Designing an antibody against VapC ribonuclease Mb0625

A glutamate on a helix of VapC ribonuclease Mb0625, from Mycobacterium bovis, hydrogen-bonds directly to the backbone of the starting antibody's third heavy-chain loop, CDR-H3. Around it lie hydrophobic residues and more acidic side chains. All structures and effects on binding described here are computed predictions, not measurements.

The target sequence: MIVDTSAIIAILRDEDDAAAYADALANADVRRLSAASYLECGIVLDSQRDPVISRALDELIEEAEFVVEPVTERQARLARAAYADFGRGSGHPAGLNFGDCLSYALAIDRREPLLWKGNDFGHTGVQRALDRR

The starting antibody Fv: VH: EVQLVQSGAEVKKPGSSVKVSCKASGYTFTDYHMHWVRQAPGQGLEWIGEIYPSSGSTKYNQKFKDRATLTVDKSTSTAYMELSSLRSEDTAVYYCARRLGRFLIRTGLVWGQGTLVTVSS VL: DIQMTQSPSSVSASVGDRVTITCKASQSISNYLAWYQQKPGKSPKLLIYKASTLQSGVPSRFSDSGSGTDFTLTISSLQPEDFATYFCQQYKSYPLTFGGGTKVEIK

This is the structural model for those sequences.
């Protein structure tokens, strides 16, 4: 299972649906995080300058045993193609940004479902990990 | 170090209620779910329910749903389990047990010392 | 409810013996299994969770194998401090359920 930044942020900020994402993480055999998504999580949370939430990110990564996957050339090529098909300015309702394209690319490259929150990936045809638990 | 210290042994009559306390220390009480489990003499372990101290949200084993009440006092870092309409088959050691993981709902447990509740006429 | 069937109910063994304890779930629990050790008059102590992860401070002579429905706890070389009752527990679904226990005795 590939985990997007949006799911991690939902858990760490204790959003109303945090339990559903935590349950999806627990039910997976393996949890993969793009190195780009790891950095994105770090930037979003560490920019708050709150060591409690920064430490919570580290704790979640350790507890869930995330496999942090490198961004490969193949993934970069897949992400570029995803931006052409689904990116902002393509006319596609998904409107993927830079980080979204790399989460999508890892999911396609590994042929694994993606865990995300929000509307970004719903129209891309990527397999969704959260089946409504 | 994580410590779960439970209230002392109790002797109760059938039809009465018991309230067992579990004082937590060595960690942030509101970050981790607290479970309650019992063990009848010479018997296996039976899950009663869980409570999330931050919200007070509970989940019960259906067997105990009508008789068990789980609560917390965040100001004293103490969890409580109340069991009403006691019967002789409720004689057991009652444990509080903290969930090991903070974020994942499915991990192992870390246990308190137990509280013997004896129900006899 | 998921039933956990543990066998044997007791075993007599000598120090240095290899001991195996089996735990069977009535339906698949993936790897959501924990093992506990309980000594007389004491509370259970977590040994293994996620079917294969040793809790901190647990000796490497303890191991688990299996997934899905069939799990085996192995003590590779029994030590005097290992004489206790052992329980498996599933945490795949509610209610959480435990095996009936296996008492390991000195003989």
């Amino acid at each position: 299972m590939i985990v997007d930044t949006s799911a991690i942020i939902a858990i760490l900020r204790d959003e109303d649906d945090a339990a559903a994402y935590a349950d999806a993480l627990a039910n997976a055999d393996v949890r993969r995080l793009s190195a780009a998504s790891y950095l994105e999580c770090g930037i979003v949370l560490d920019s708050q300058r709150d060591p409690v939430i920064s430490r919570a990110l580290d704790e979640l990564i350790e507890e869930a045993e995330f496999v942090v996957e490198p961004v490969t050339e193949r993934q970069a090529r897949l992400a570029r193609a995803a931006y052409a098909d689904f990116g902002r300015g393509s006319g596609h309702p998904a409107g993927l940004n830079f980080g979204d394209c790399l989460s999508y690319a890892l999911a396609i490259d590994r042929r694994e479902p993606l865990l995300w929150k929000g509307n970004d990936f719903g129209h891309t045809g990527v397999q969704r990990a959260l089946d409504r638990r | 170090e994580v410590q779960l210290v439970q209230s002392g042994a109790e002797v109760k009559k059938p039809g009465s209620s018991v309230k067992v306390s579990c004082k937590a220390s060595g960690y942030t009480f509101t970050d981790y779910h607290m479970h309650w489990v019992r063990q009848a003499p010479g018997q296996g372990l039976e899950w009663i329910g869980e409570i999330y101290p931050s919200s007070g949200s509970t989940k019960y084993n259906q067997k105990f749903k009508d008789r068990a009440t789980l609560t917390v006092d965040k100001s004293t870092s103490t969890a409580y389990m109340e069991l009403s309409s006691l019967r002789s088959e409720d004689t057991a050691v009652y444990y509080c047990a903290r969930r090991l993981g903070r974020f994942l709902i499915r991990t192992g447990l870390v246990w308190g010392q137990g509280t013997l509740v004896t129900v006899s006429s | 409810d998921i039933q956990m069937t543990q066998s044997p109910s007791s075993v007599s063994a000598s120090v240095g013996d290899r001991v195996t304890i089996t735990c069977k779930a009535s339906q698949s629990i993936s790897n959501y299994l924990a093992w506990y050790q309980q000594k007389p008059g004491k509370s259970p102590k977590l040994l293994i969770y996620k079917a294969s992860t040793l809790q901190s401070g647990v000796p490497s002579r303890f191991s688990d194998s299996g997934s899905g429905t069939d799990f085996t706890l192995t003590i590779s070389s029994l030590q005097p401090e290992d004489f206790a009752t052992y329980f498996c527990q599933q945490y795949k679904s509610y209610p959480l359920t435990f095996g009936g226990g296996t008492k390991v005795e000195i003989k």

HC and LC mark the antibody's heavy and light chains, each numbered sequentially. That glutamate is target Glu63, and it binds the backbone of HC Arg102, Phe103 and Leu104. Nearby, salt bridges join HC Arg102 to target Glu59, HC Arg106 to target Asp23, and LC Lys50 to target Glu65.

Round 1. Mutating HC leucine 104 to isoleucine and HC leucine 109 to aspartate gives a design that far outperforms the start in silico and becomes the current lead. HC Ile104 keeps leucine's contacts with target Leu25, Glu63 and Ala64 and adds Ala26, so its branched shape may fit this surface better. Elsewhere, HC Ile105 engages target Glu63 and HC Lys59 pairs with target Asp23. HC position 109 makes no lasting contact before or after, but could influence the loop's shape, so neither mutation earns sole credit.

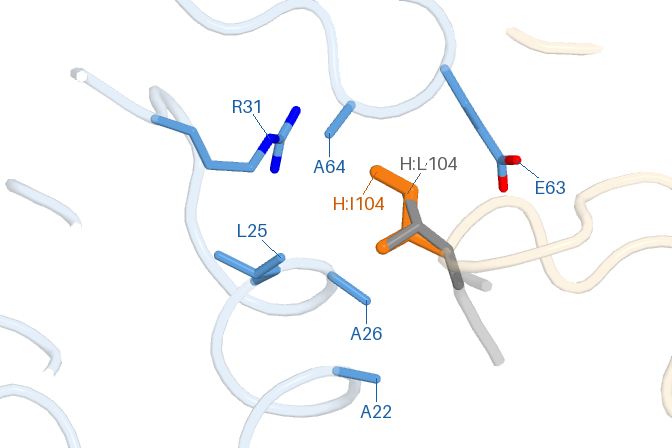
HC leucine 104 to isoleucine, with the old side chain gray, the new one orange, and target residues including Leu25, Ala26 and Glu63 blue. In every panel, a dashed line is a polar contact in that particular model; the text follows the consensus of the predictions, so the two can differ.

Round 2. Together, HC phenylalanine 103 to isoleucine and LC lysine 50 to alanine are expected to hurt greatly, and both are dropped. The phenylalanine rests against target Ile11, Leu12, Glu59, Leu60 and Glu63, whereas the smaller isoleucine shifts toward Ala22 and Leu25. LC Ala50 cannot pair with target Glu65, and HC Arg102 leaves target Glu59 for Asp14, suggesting a displaced loop.

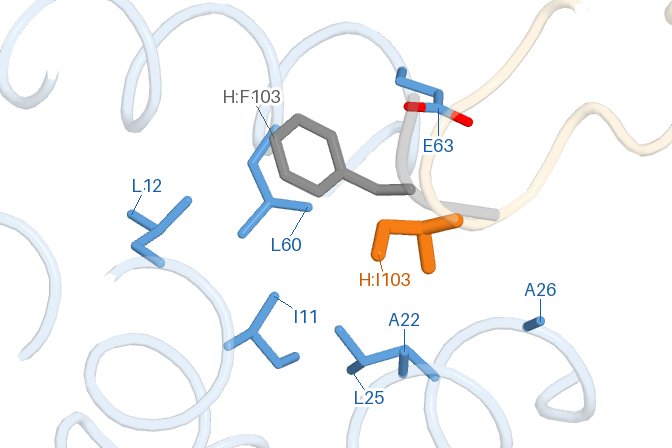
HC phenylalanine 103 to isoleucine, with target Ile11, Leu12, Ala22, Leu25 and Leu60.

Round 3. HC serine 54 to lysine performs about level with the current lead in silico and is not kept. A hydrogen bond to target Asp14 becomes a salt bridge, perhaps an even trade given the cost of pinning down a long, flexible side chain.

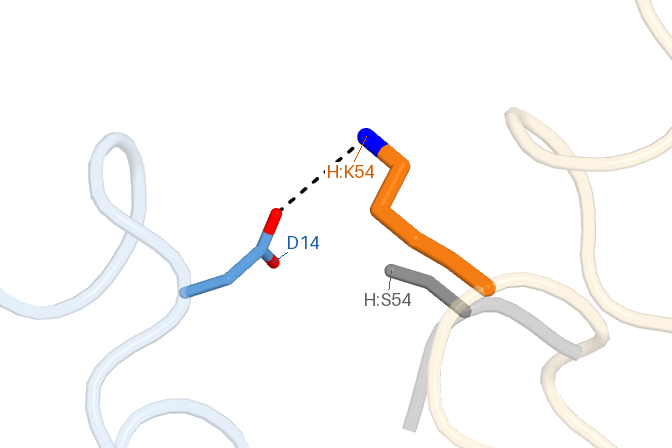
HC serine 54 to lysine, beside target Asp14.

Round 4. Combining HC tyrosine 52 to isoleucine with HC isoleucine 105 to arginine is expected to make little difference, so the lead stands. HC position 52 goes from grazing target Asp14 to grazing Ala19. HC Arg105 retains the backbone bond to target Glu63 and adds a salt bridge to Glu65, which may offer little because LC Lys50 already pairs with that residue.

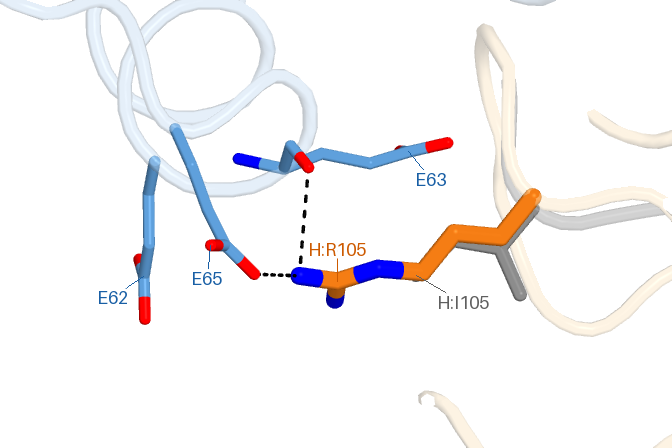
HC isoleucine 105 to arginine, with target Glu62, Glu63 and Glu65.

Round 5. With HC glycine 108 to leucine and LC tyrosine 32 to asparagine, the design slightly outperforms the current lead in silico and replaces it. The tyrosine's hydrogen bonds to target Arg31 and the backbone of Ala26 and Ala28 give way to a faint touch on Ala26. HC position 108 has no stable target contact in either form. The contacts do not explain this gain.

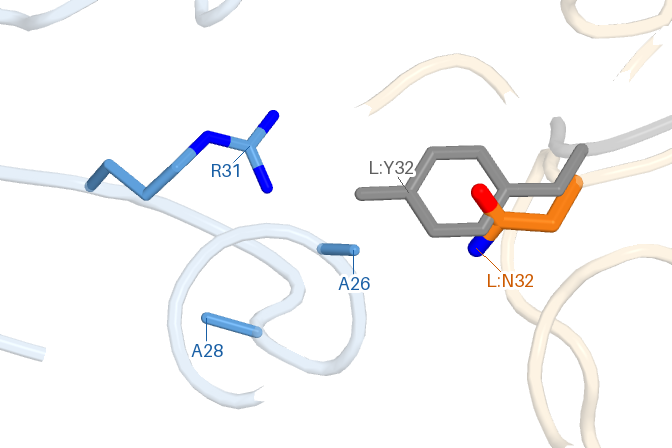
LC tyrosine 32 to asparagine, with target Ala26, Ala28 and Arg31.

Round 6. LC lysine 92 to leucine underperforms in silico and is set aside. Leucine lies against target Ala26 and Asn27, but cannot reproduce lysine's salt bridge to Asp29 or its hydrogen bond to the Asn27 backbone. HC Lys59 also loses target Asp23. This polar target loop seems to prefer a charged partner.

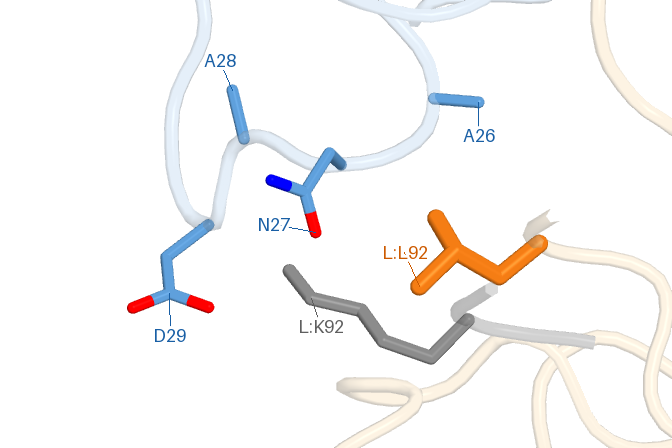
LC lysine 92 to leucine, along target Ala26 through Asp29.

Round 7. Changing HC lysine 59 to tyrosine and LC lysine 92 to phenylalanine is expected to hurt, so both lysines stay. Their respective salt bridges to target Asp23 and Asp29 vanish, although LC Phe92 still contacts target Asn27. New packing elsewhere apparently fails to make up for the missing charges.

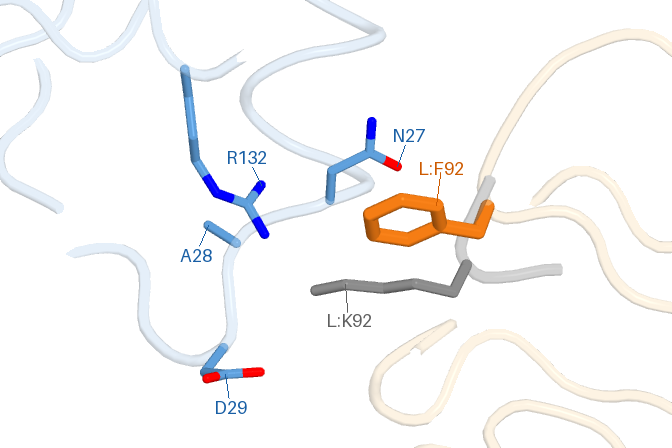
LC lysine 92 to phenylalanine, with target Asn27, Ala28 and Asp29.

Round 8. HC tyrosine 52 to lysine is expected to help slightly and joins the current lead. Where the ring only brushes target Asp14, lysine forms a salt bridge. Unlike in round 3, the bridge supplements the hydrogen bond from HC Ser54 instead of replacing it, which may explain the benefit.

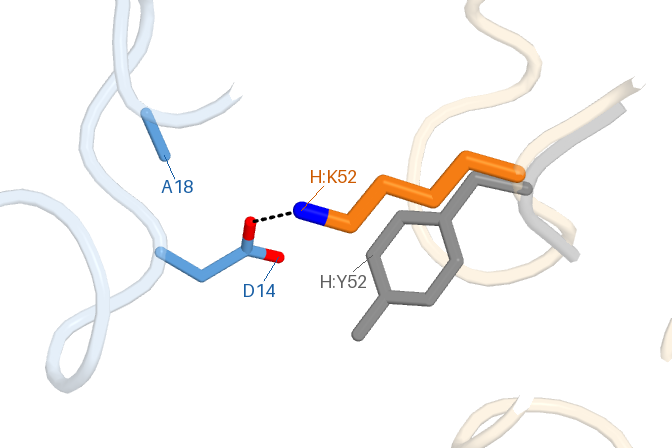
HC tyrosine 52 to lysine, with target Asp14 and Ala18.

Round 9. The mutation of HC arginine 102 to histidine underperforms the current lead in silico and is discarded. The backbone bond to target Glu63 survives, but histidine, shorter and mostly neutral, loses the salt bridge to Glu59. LC Lys50 also parts from target Glu65, so the cost probably extends beyond the mutated position.

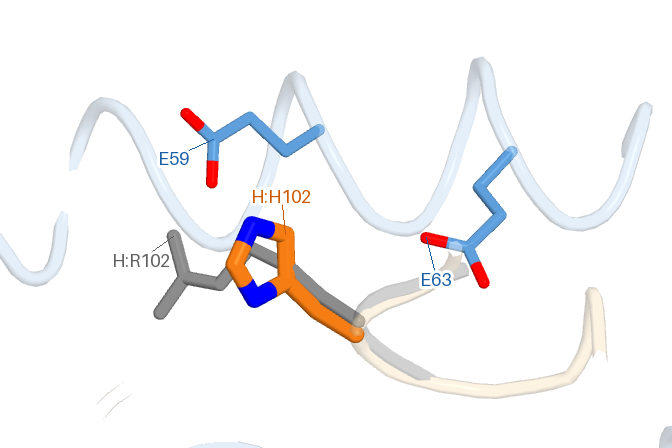
HC arginine 102 to histidine, with target Glu59 and Glu63.

Round 10. Returning HC lysine 52 to tyrosine while mutating HC glycine 101 to tyrosine is expected to hurt, and the lead is unchanged. HC Tyr101 settles against target Glu63, which glycine hardly reaches. However, the salt bridges from HC Lys52 to target Asp14 and HC Lys59 to target Asp23 disappear, plausibly outweighing that packing.

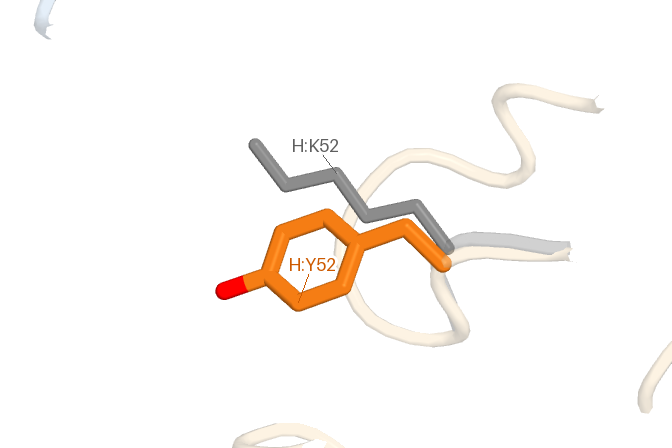
HC lysine 52 to tyrosine, with the old binder overlaid on the new pose and no target residue near enough to draw.

Round 11. Pairing HC lysine 52 to tyrosine with HC phenylalanine 103 to tyrosine underperforms in silico, and neither is adopted. HC Tyr103 preserves phenylalanine's contacts, while target Asp14 loses its bonds to HC Lys52 and Ser54. Round 8 suggests the reversion accounts for some of the decline, but the effect of the added hydroxyl at HC position 103 is not isolated.

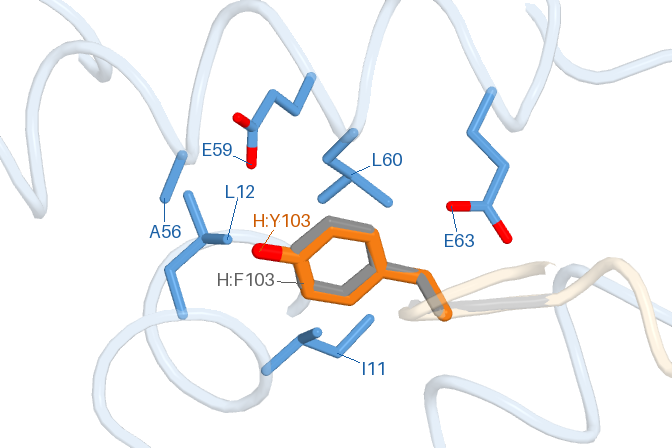
HC phenylalanine 103 to tyrosine, with target Ile11, Leu12, Leu60 and Glu63.

Round 12. A design carrying HC phenylalanine 103 to tryptophan and LC tyrosine 94 to lysine slightly underperforms in silico and goes no further. The larger ring occupies the same patch, gaining packing with target Ala56 but losing it with Glu63. LC Lys94 bridges to target Asp23, which the tyrosine only skims, yet HC Lys59 loses its own bridge there, so the charges may simply trade places.

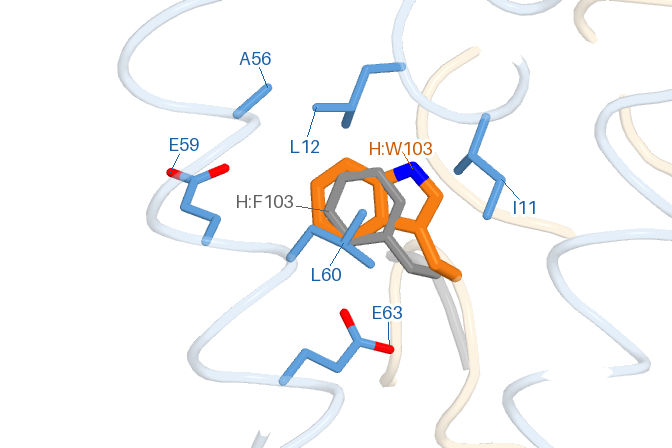
HC phenylalanine 103 to tryptophan, with target Ile11, Leu12, Ala56 and Leu60.

Round 13. HC isoleucine 104 to methionine plus LC lysine 92 to asparagine is expected to hurt severely, and the pair is rejected. In the lead, the isoleucine nestles among target Leu25, Ala26, Arg31, Glu63 and Ala64, while the lysine holds target Asn27 and Asp29. The variant cannot be placed reliably on the target, so its contacts and the cause of the decline remain uncertain.

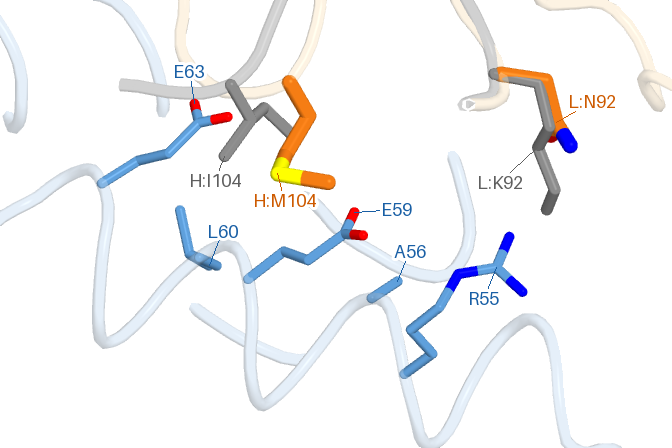
HC isoleucine 104 to methionine and LC lysine 92 to asparagine, with the old binder overlaid on the new pose and target Arg55, Glu59, Leu60 and Glu63 drawn.

Round 14. HC serine 54 to asparagine roughly matches the current lead in silico, and serine stays. Both side chains hydrogen-bond to target Asp14. Together with round 3, this suggests the position accepts various polar partners for that aspartate.

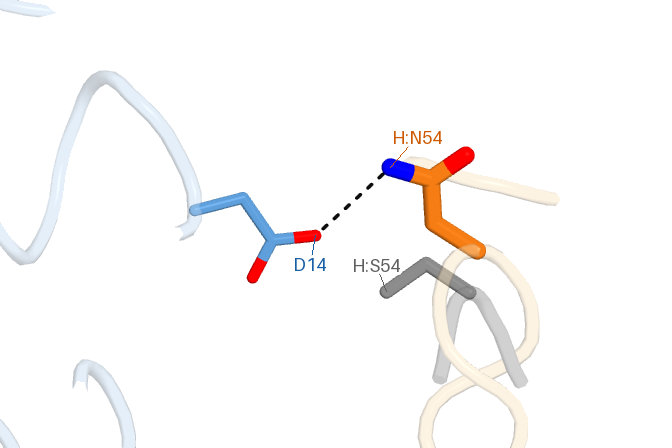
HC serine 54 to asparagine, beside target Asp14.

The best design overall is the lead from round 8, which far outperforms the start in silico. Its new residues are HC Lys52, Ile104, Leu108 and Asp109, and LC Asn32.

The final sequences: VH: EVQLVQSGAEVKKPGSSVKVSCKASGYTFTDYHMHWVRQAPGQGLEWIGEIKPSSGSTKYNQKFKDRATLTVDKSTSTAYMELSSLRSEDTAVYYCARRLGRFIIRTLDVWGQGTLVTVSS VL: DIQMTQSPSSVSASVGDRVTITCKASQSISNNLAWYQQKPGKSPKLLIYKASTLQSGVPSRFSDSGSGTDFTLTISSLQPEDFATYFCQQYKSYPLTFGGGTKVEIK

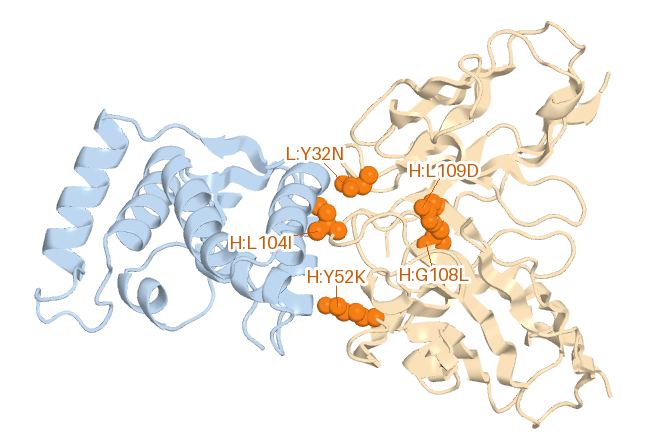
The whole final complex, with the target pale blue, the binder pale orange, and side chains that differ from the start as orange spheres.

For this target, the predictions favor a loop whose backbone, from HC Arg102 through Ile105, hydrogen-bonds to target Glu63. They favor an aromatic ring at HC position 103, with phenylalanine in the best design lying against target Ile11, Leu12 and Leu60, and a branched hydrophobic residue at HC position 104 beside target Leu25, Ala26 and Ala64. Both side-chain preferences rest on paired mutations.

Around that core, the favored design meets acids with positive charges: HC Lys52 for target Asp14, HC Lys59 and Arg106 for target Asp23, HC Arg102 for target Glu59, LC Lys50 for target Glu65, and LC Lys92 for target Asp29. The predictions argue against trading these charges for neutral side chains, most clearly at HC position 102 and LC position 92, and show no evident reward for directing another charge at an acid that already has a salt bridge.